# A helical minibinder against a Noviherbaspirillum transcriptional regulator

We begin with a small, three-helix binder that lies against a transcriptional regulator from Noviherbaspirillum, mainly through its second and third helices.

The target, possibly one domain of the protein: MSPNALTDDLRRLIFAIPSIPHLEALLLMRREPQDWEAPRLAQRLYLPTERAAHILADLLAAQLCSPVEDAAGAYRYAPAPETEALVESLQRYYSSHLIEVTNMIHTNSRPHSRIREFADAFKWRKRKP

The starting design: SRRRREAIEAFYEELRRALEEAERRGDPKAPDLRALLNFYIENGDDDYAPIGRRQMERILRQQ

Predicted complex (target, then binder):
Amino acid sequence: MSPNALTDDLRRLIFAIPSIPHLEALLLMRREPQDWEAPRLAQRLYLPTERAAHILADLLAAQLCSPVEDAAGAYRYAPAPETEALVESLQRYYSSHLIEVTNMIHTNSRPHSRIREFADAFKWRKRKP
Amino acid sequence: SRRRREAIEAFYEELRRALEEAERRGDPKAPDLRALLNFYIENGDDDYAPIGRRQMERILRQQ
């Protein structure tokens, strides 16, 4: 179907997402607007709090959320308008192409580590332990 | 921990059973369930299991 086509801009956004938990956090924060802190986000996604804090820092660095002025450690979903349109397209595409999006994010997040593991198996003459 | 390992094993067992049932019935969702199982076998860790269960439930609810 053409209504949910994978545009070049959407593909670039998906490839910029570091992990499936990042995607799920982004869409949760968009769907439920509030001042999110790491412990609440961790509880909702069943992650360790330190992982949720790392995700929030990554979303801030990507300008997808903003710190709340009077609440240290709290963030809210706040992309620029053109980015919001793209995140909306991501939500629609993911809901109908779950496996494809999952694979795309995984491919980007680990390509060099798999290459490194493969190269290590052949690179030195001694066996791996 | 033991609880995380048990939750991961339960997820994989449920997904395998759902896949087997869907394949037996010729359910059009079977290819998506197989792709999801293969993804988590190759790539999953403790942090992915709850998300993977939610993804499985979404596939099963389609149509």

Every structure you will meet is computed, and every effect on binding comes from calculation rather than experiment.

On binder helix 2, A35 and L36 rest on target I99, while F39 and N43 reach target H106. In the loop that follows, binder D47 forms a salt bridge with target R51. Helix 3 runs across target I20, P21, E24 and Y46, then on to Y94, L98 and T102. We compare each design with the reference, meaning the best one so far.

## Along helices 2 and 3

With P50->G, predicted binding comes out stronger than for the starting design. The proline in helix 3 leans on target Y46, whereas glycine only grazes L45 and Y46. Less contact helps here, perhaps because the helix can settle more comfortably against the target. This becomes the reference.

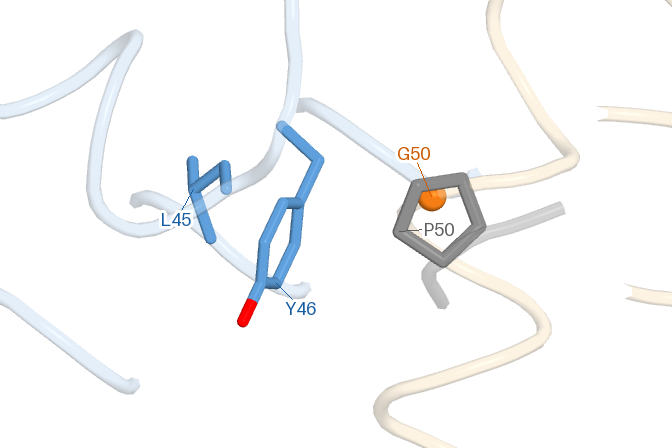
P50->G beside target L45 and Y46, with the old side chain gray, the new one orange and target residues blue. Each close-up shows one of several predicted models, with close polar atoms joined by dashes; the text counts only contacts that most of the models share.

The L36->A mutant is expected to bind far less avidly than the reference. Leucine on helix 2 covers target I99, and with alanine the model cannot place the binder reliably. That hydrophobic contact may help seat the helix, and we keep leucine.

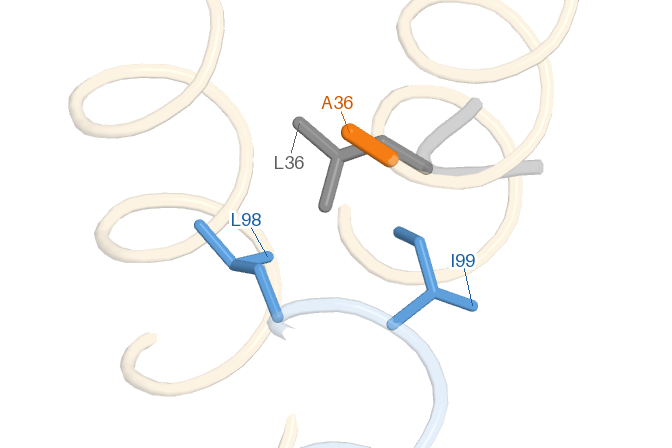
L36->A, laid onto the earlier pose, near target L98 and I99.

What I51->R does in the model is sharply reduce binding. The isoleucine on helix 3 nestles among target P21, E24 and L45, while arginine yields no trustworthy pose. Even with a glutamate nearby, this largely nonpolar spot seems ill suited to a long, charged side chain. Isoleucine stays.

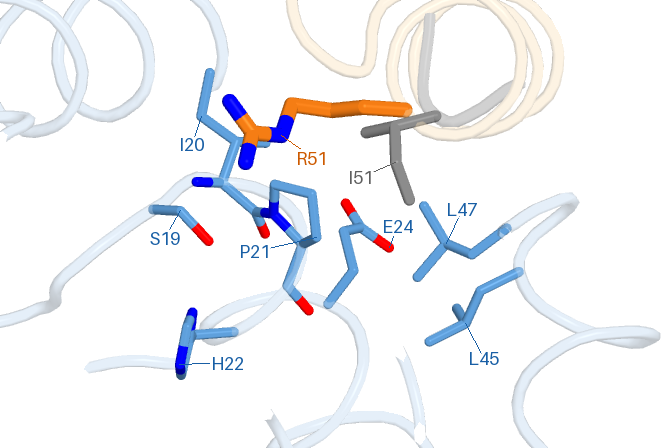
I51->R, laid onto the earlier pose, among target I20, P21, E24 and L45.

With R54->F, computed binding comes out far stronger. The arginine on helix 3 has a salt bridge to target E24 and a hydrogen bond to the backbone of target R44, but also sits near R44's positive charge. Phenylalanine lies against target E24, R44, L45 and Y46. Covering that surface and removing the repulsion probably outweigh the lost polar bonds. We carry F54 forward.

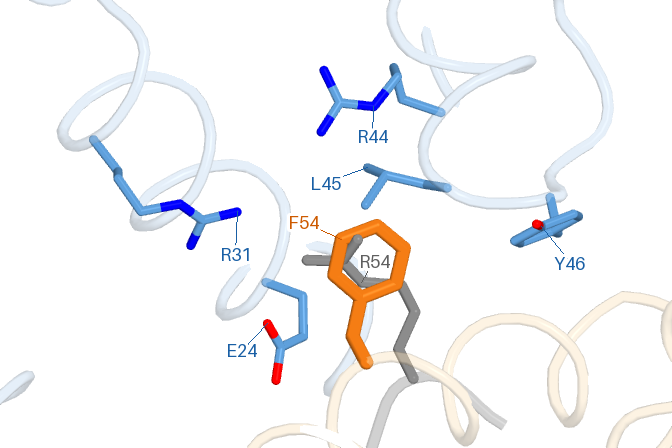
R54->F with target E24, R44, L45 and Y46.

The mutant combining D47->N, Y48->W and Q55->I is predicted to bind less avidly. Loop position 47 loses its faint contacts, and the tryptophan adds target H106 to its contact with I20. On helix 3, Q55 hydrogen-bonds to target Y94 and T102; isoleucine cannot, and meets E24 instead. That is a plausible cost, though we cannot separate the edits. The reference stands.

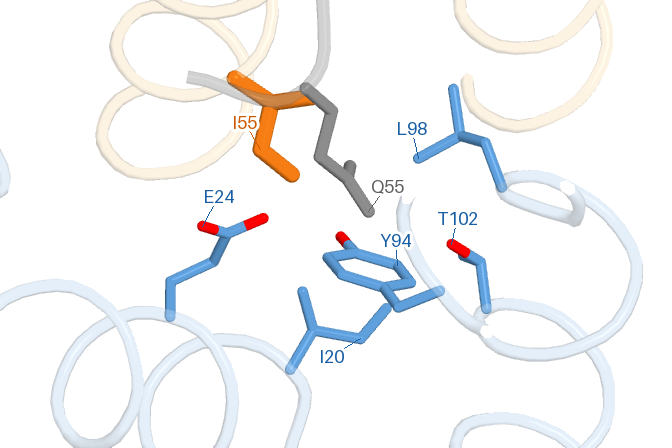
Q55->I with target E24, Y94, L98 and T102.

## Helix 1 and the contacts around target T102

What I8->L does is lower predicted binding. Neither side chain on helix 1 keeps in touch with the target, although binder Y48 loses its contact with target I20. The effect may pass through the binder's own core, but the contacts do not settle it. We retain I8.

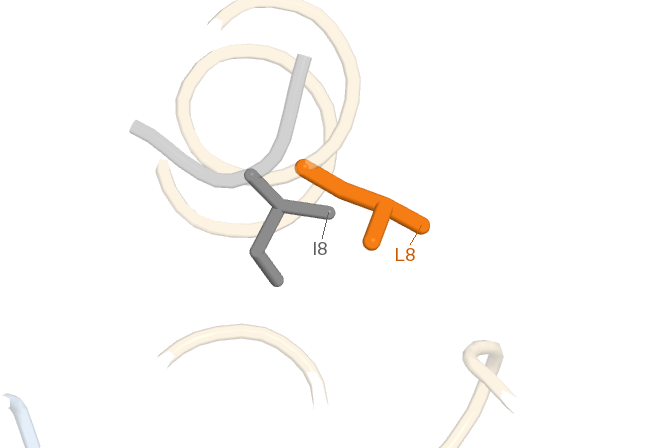
I8->L, with the old binder laid onto the new pose and no target residue close enough to draw.

With L36->W, modelled binding comes out far weaker. Tryptophan extends beyond target I99 to L98 and T102, but binder A35 loses I99, and binder Q55 loses L98 and its hydrogen bond to T102. The big ring appears to crowd its neighbours. Taken with alanine, this suggests a close size requirement, so leucine remains.

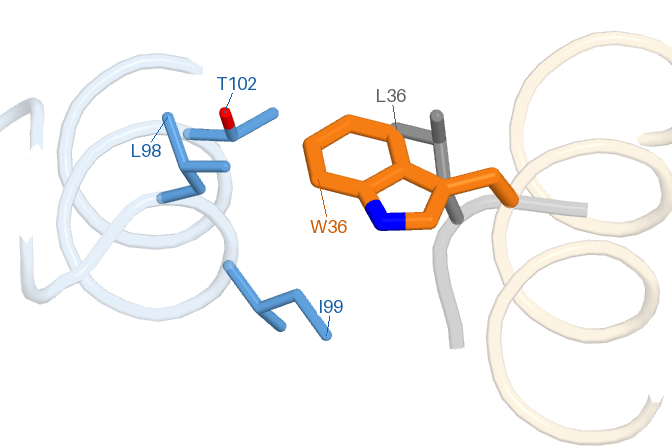
L36->W against target L98, I99 and T102.

The F39->A mutant should, by the calculation, bind far less avidly. From helix 2, phenylalanine spans target I20, T102 and H106; alanine merely brushes T102, N103 and H106. Removing the ring probably leaves a gap in the interface, and we keep it.

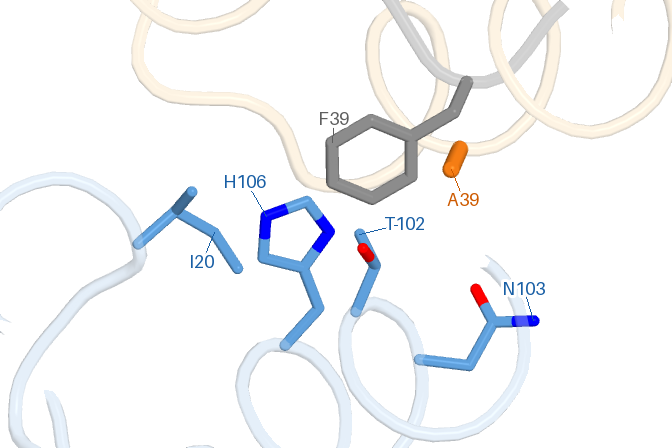
F39->A with target I20, T102, N103 and H106.

## Helix ends and the connecting loop

What N43->F, R61->A and Q62->R do together is boost predicted binding. On helix 2, phenylalanine gives up asparagine's hydrogen bond to target H106 but stays against that ring. Position 61 remains off the interface, and position 62, in the tail, keeps its hydrogen bond to the backbone of target S95. Aromatic packing could contribute, but no edit is isolated. All three enter the reference.

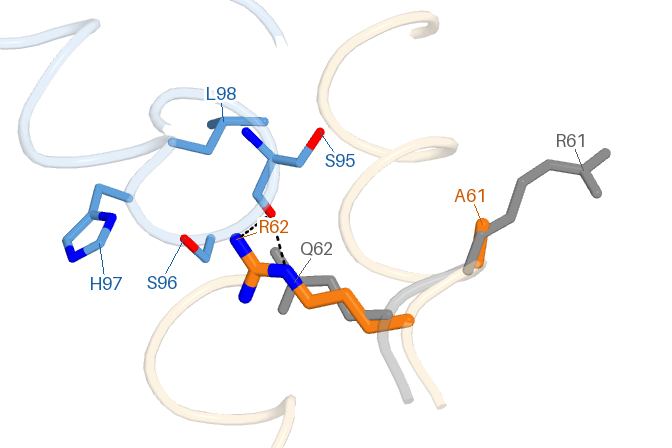
Q62->R and R61->A near target S95, S96, H97 and L98.

With Y48->D, computed binding comes out about equal to the reference. At the start of helix 3, tyrosine touches target P21 and hydrogen-bonds to target R51. Aspartate still touches P21 and makes a salt bridge with R51, apparently an even trade. The reference is unchanged.

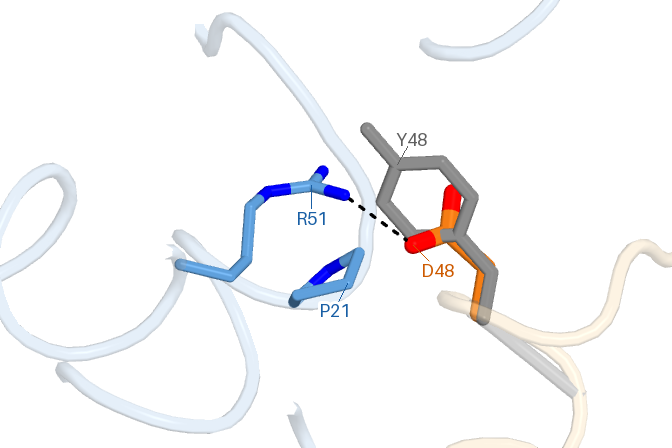
Y48->D with target P21 and R51.

The mutant carrying Y12->F, N38->D, D46->E and Y48->D is expected to bind more avidly. Positions 12 on helix 1, 38 on helix 2 and 46 in the loop have no lasting target contact before or after, and this time D48 has none either. The contacts do not explain the gain. Since Y48->D alone is neutral, the other edits or the combination presumably matter. We adopt all four.

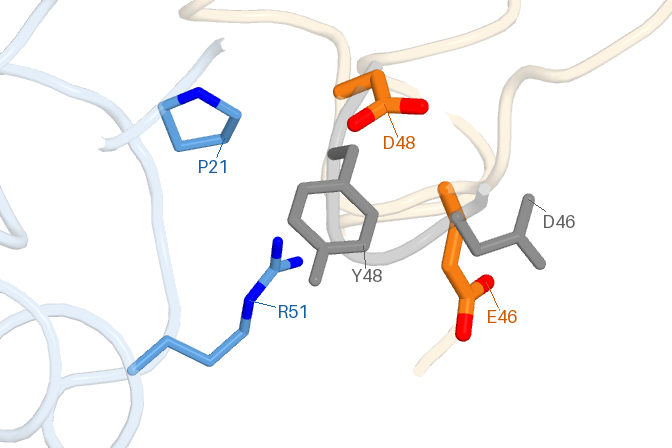
Y48->D and D46->E, with target P21 and R51.

## The helix 2 face

What A35->H, L36->I and D45->Y do is greatly reduce modelled binding. Histidine touches target T102 as well as I99, isoleucine moves from target I99 to L98, and loop position 45 stays clear of the target. Binder D32 also loses target I99. A disturbed fit around I99 is one possible cause, and we take none of these edits.

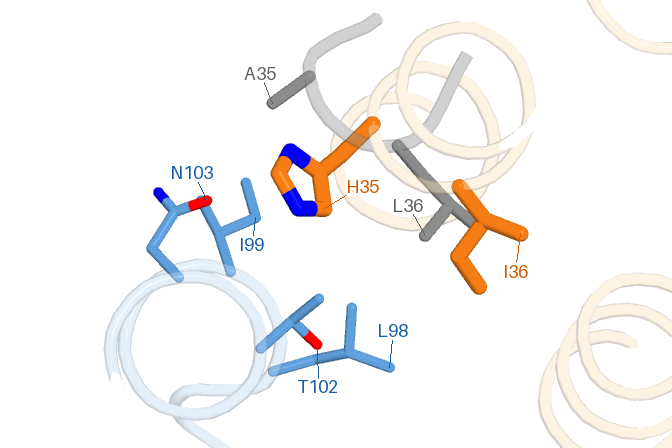
A35->H and L36->I near target L98, I99 and T102.

With F39->M, predicted binding comes out far weaker. Methionine reaches target I99 and T102 but misses I20 and H106, and binder F43 loses H106 too. Along with alanine, this suggests that the site needs a broad, flat ring and that hydrophobicity alone is not enough. F39 stays.

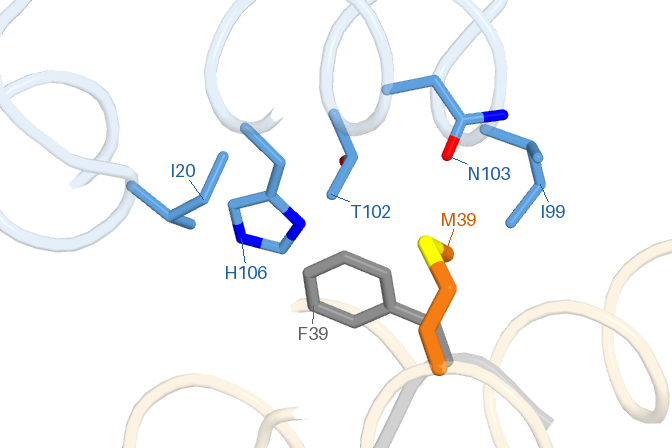
F39->M among target I20, I99, T102 and H106.

## Around target Y46

The G50->Y mutant is predicted to bind less avidly. Tyrosine restores contact with target Y46, while the salt bridge to target R51 passes from binder D47 to D48. Both proline and tyrosine touch Y46 more than glycine does and fare worse, so there may be little room here. We keep glycine.

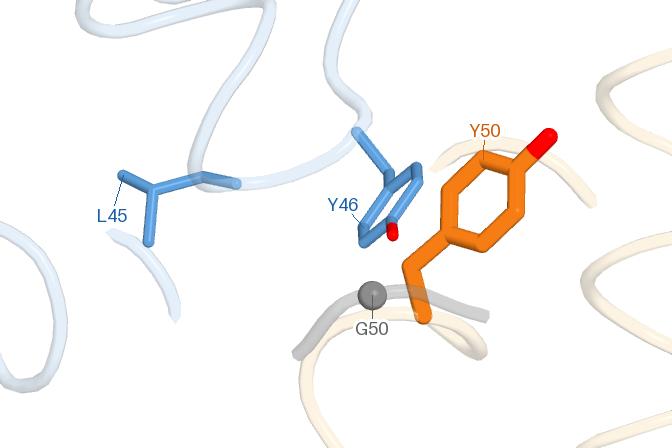
G50->Y beside target L45 and Y46.

What A7->V does is cut computed binding sharply. Both side chains on helix 1 touch target Y46, and binder D48 even gains a salt bridge to target R51, so the contacts offer no clear explanation. Valine's branch might fit poorly or make the helix less stable. Alanine remains.

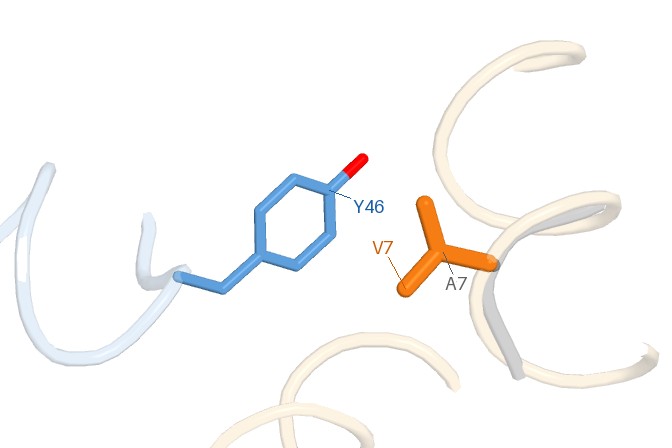
A7->V next to target Y46, with the old binder laid onto the new pose.

## Helix 3 and the surface around target E24

With R3->Y, L36->F, Q55->R and R58->M, modelled binding comes out far weaker. The pose shifts, and position 3 on helix 1 loses its light touch on target Y46. R55 keeps the hydrogen bonds to target Y94 and T102 and gains a salt bridge to E24, while M58 gives up arginine's bridge to E24 and its contacts with Y94 and L98. Binder positions 32, 35 and 36 all leave target I99. The losses seem to outweigh the new pairing, though no single edit can be blamed. The reference holds.

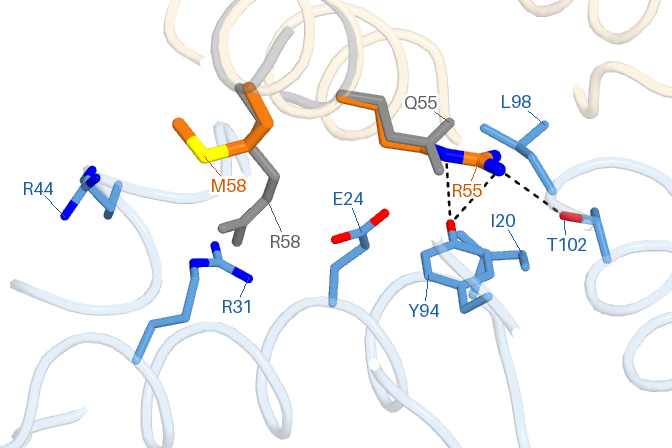
Q55->R and R58->M near target E24, R31, Y94, L98 and T102, with the old binder laid onto the new pose.

The mutant with R3->Q, D47->M, I51->A and R62->Q is expected to bind far less avidly. Methionine trades the salt bridge to target R51 for contact with I20, and alanine no longer reaches target L45. Position 3 leaves target Y46, and Q62 loses the hydrogen bond to target S95. These losses may add up, and we carry nothing forward.

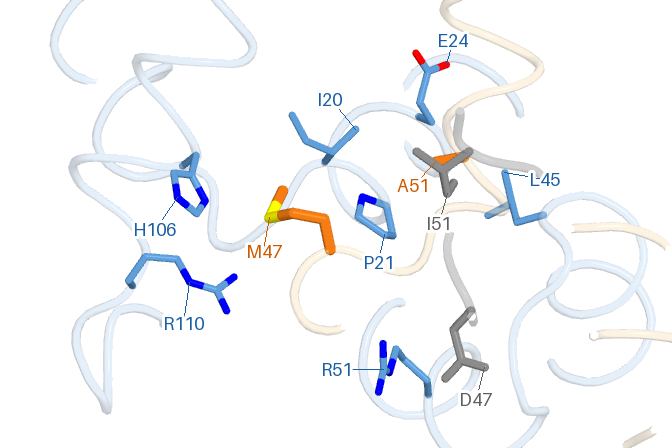
I51->A and D47->M with target I20, P21, E24, L45 and R51.

What D32->L, F43->Q and F54->L do is greatly reduce predicted binding. On helix 2, L32 scarcely reaches target I99, while Q43 keeps target H106 and adds a backbone hydrogen bond. L54 touches target E24 but loses L45. Thinner hydrophobic coverage is a reasonable guess for the group's effect. We stay with the reference.

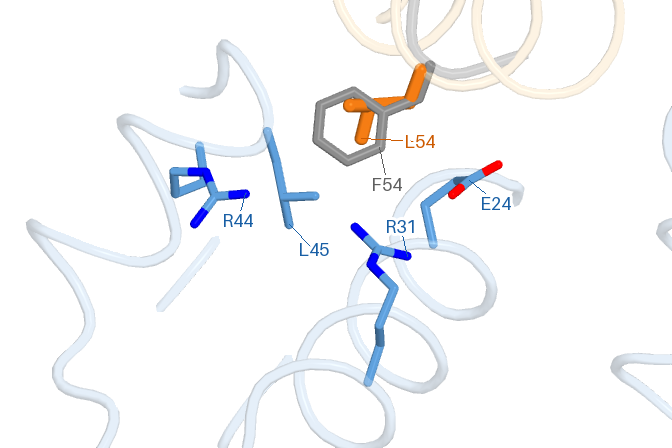
F54->L with target E24, R31, R44 and L45.

With A49->Y, I51->E, G52->M and R58->A, all on helix 3, computed binding comes out far weaker. The pose moves, and Y49, M52 and A58 make no lasting target contact. E51 keeps target I20 and hydrogen-bonds to H106, but abandons P21, E24 and L45. An acid probably sits badly near target E24, though losing R58's salt bridge could matter too. These edits are left behind.

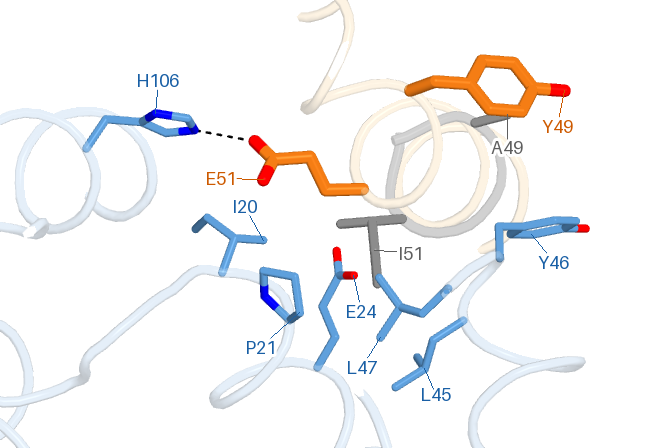
I51->E and A49->Y near target I20, P21, E24, Y46 and H106.

## What this target wants

The best design overall carries Y12->F, N38->D, N43->F, D46->E, Y48->D, P50->G, R54->F, R61->A and Q62->R. Its interface is modelled with confidence, and its predicted binding is far stronger than at the start.

Its sequence is: SRRRREAIEAFFEELRRALEEAERRGDPKAPDLRALLDFYIEFGDEDDAGIGRFQMERILARQ

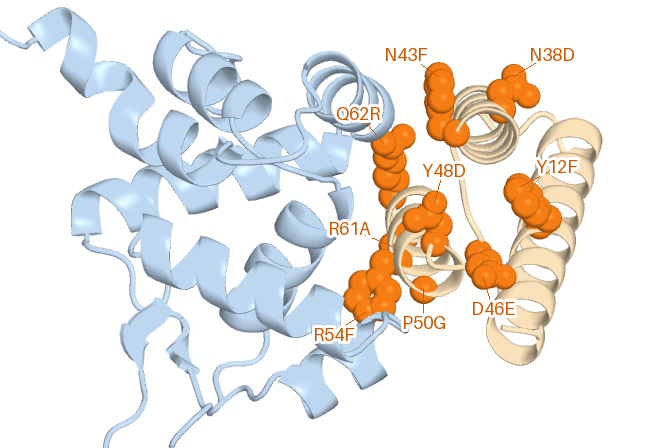
The final complex, with the target pale blue, the binder pale orange and side chains that differ from the start as orange spheres.

The predictions favor a closely fitted hydrophobic centre. On the binder, that means a medium-sized leucine at 36 against target I99, and an aromatic ring at 39 spanning target I20, T102 and H106. It also means isoleucine at 51 over target I20, P21, E24 and L45, and phenylalanine at 54 against target E24 and L45. Beside target Y46, they favor small residues: A7 and G50.

Other preferences are less certain, because they come from combined edits. The best design has F43 on target H106, Q55 hydrogen-bonded to target Y94 and T102, and R62 bonded to the backbone of target S95. Its salt bridges join binder D47 to target R51 and binder R58 to target E24.

The predictions argue against shrinking or greatly enlarging binder position 36, removing the ring at 39, placing charge at 51, putting a positive charge at 54 next to target R44, or adding bulk at 7 and 50. On this surface, a close fit appears to matter more than extra contacts.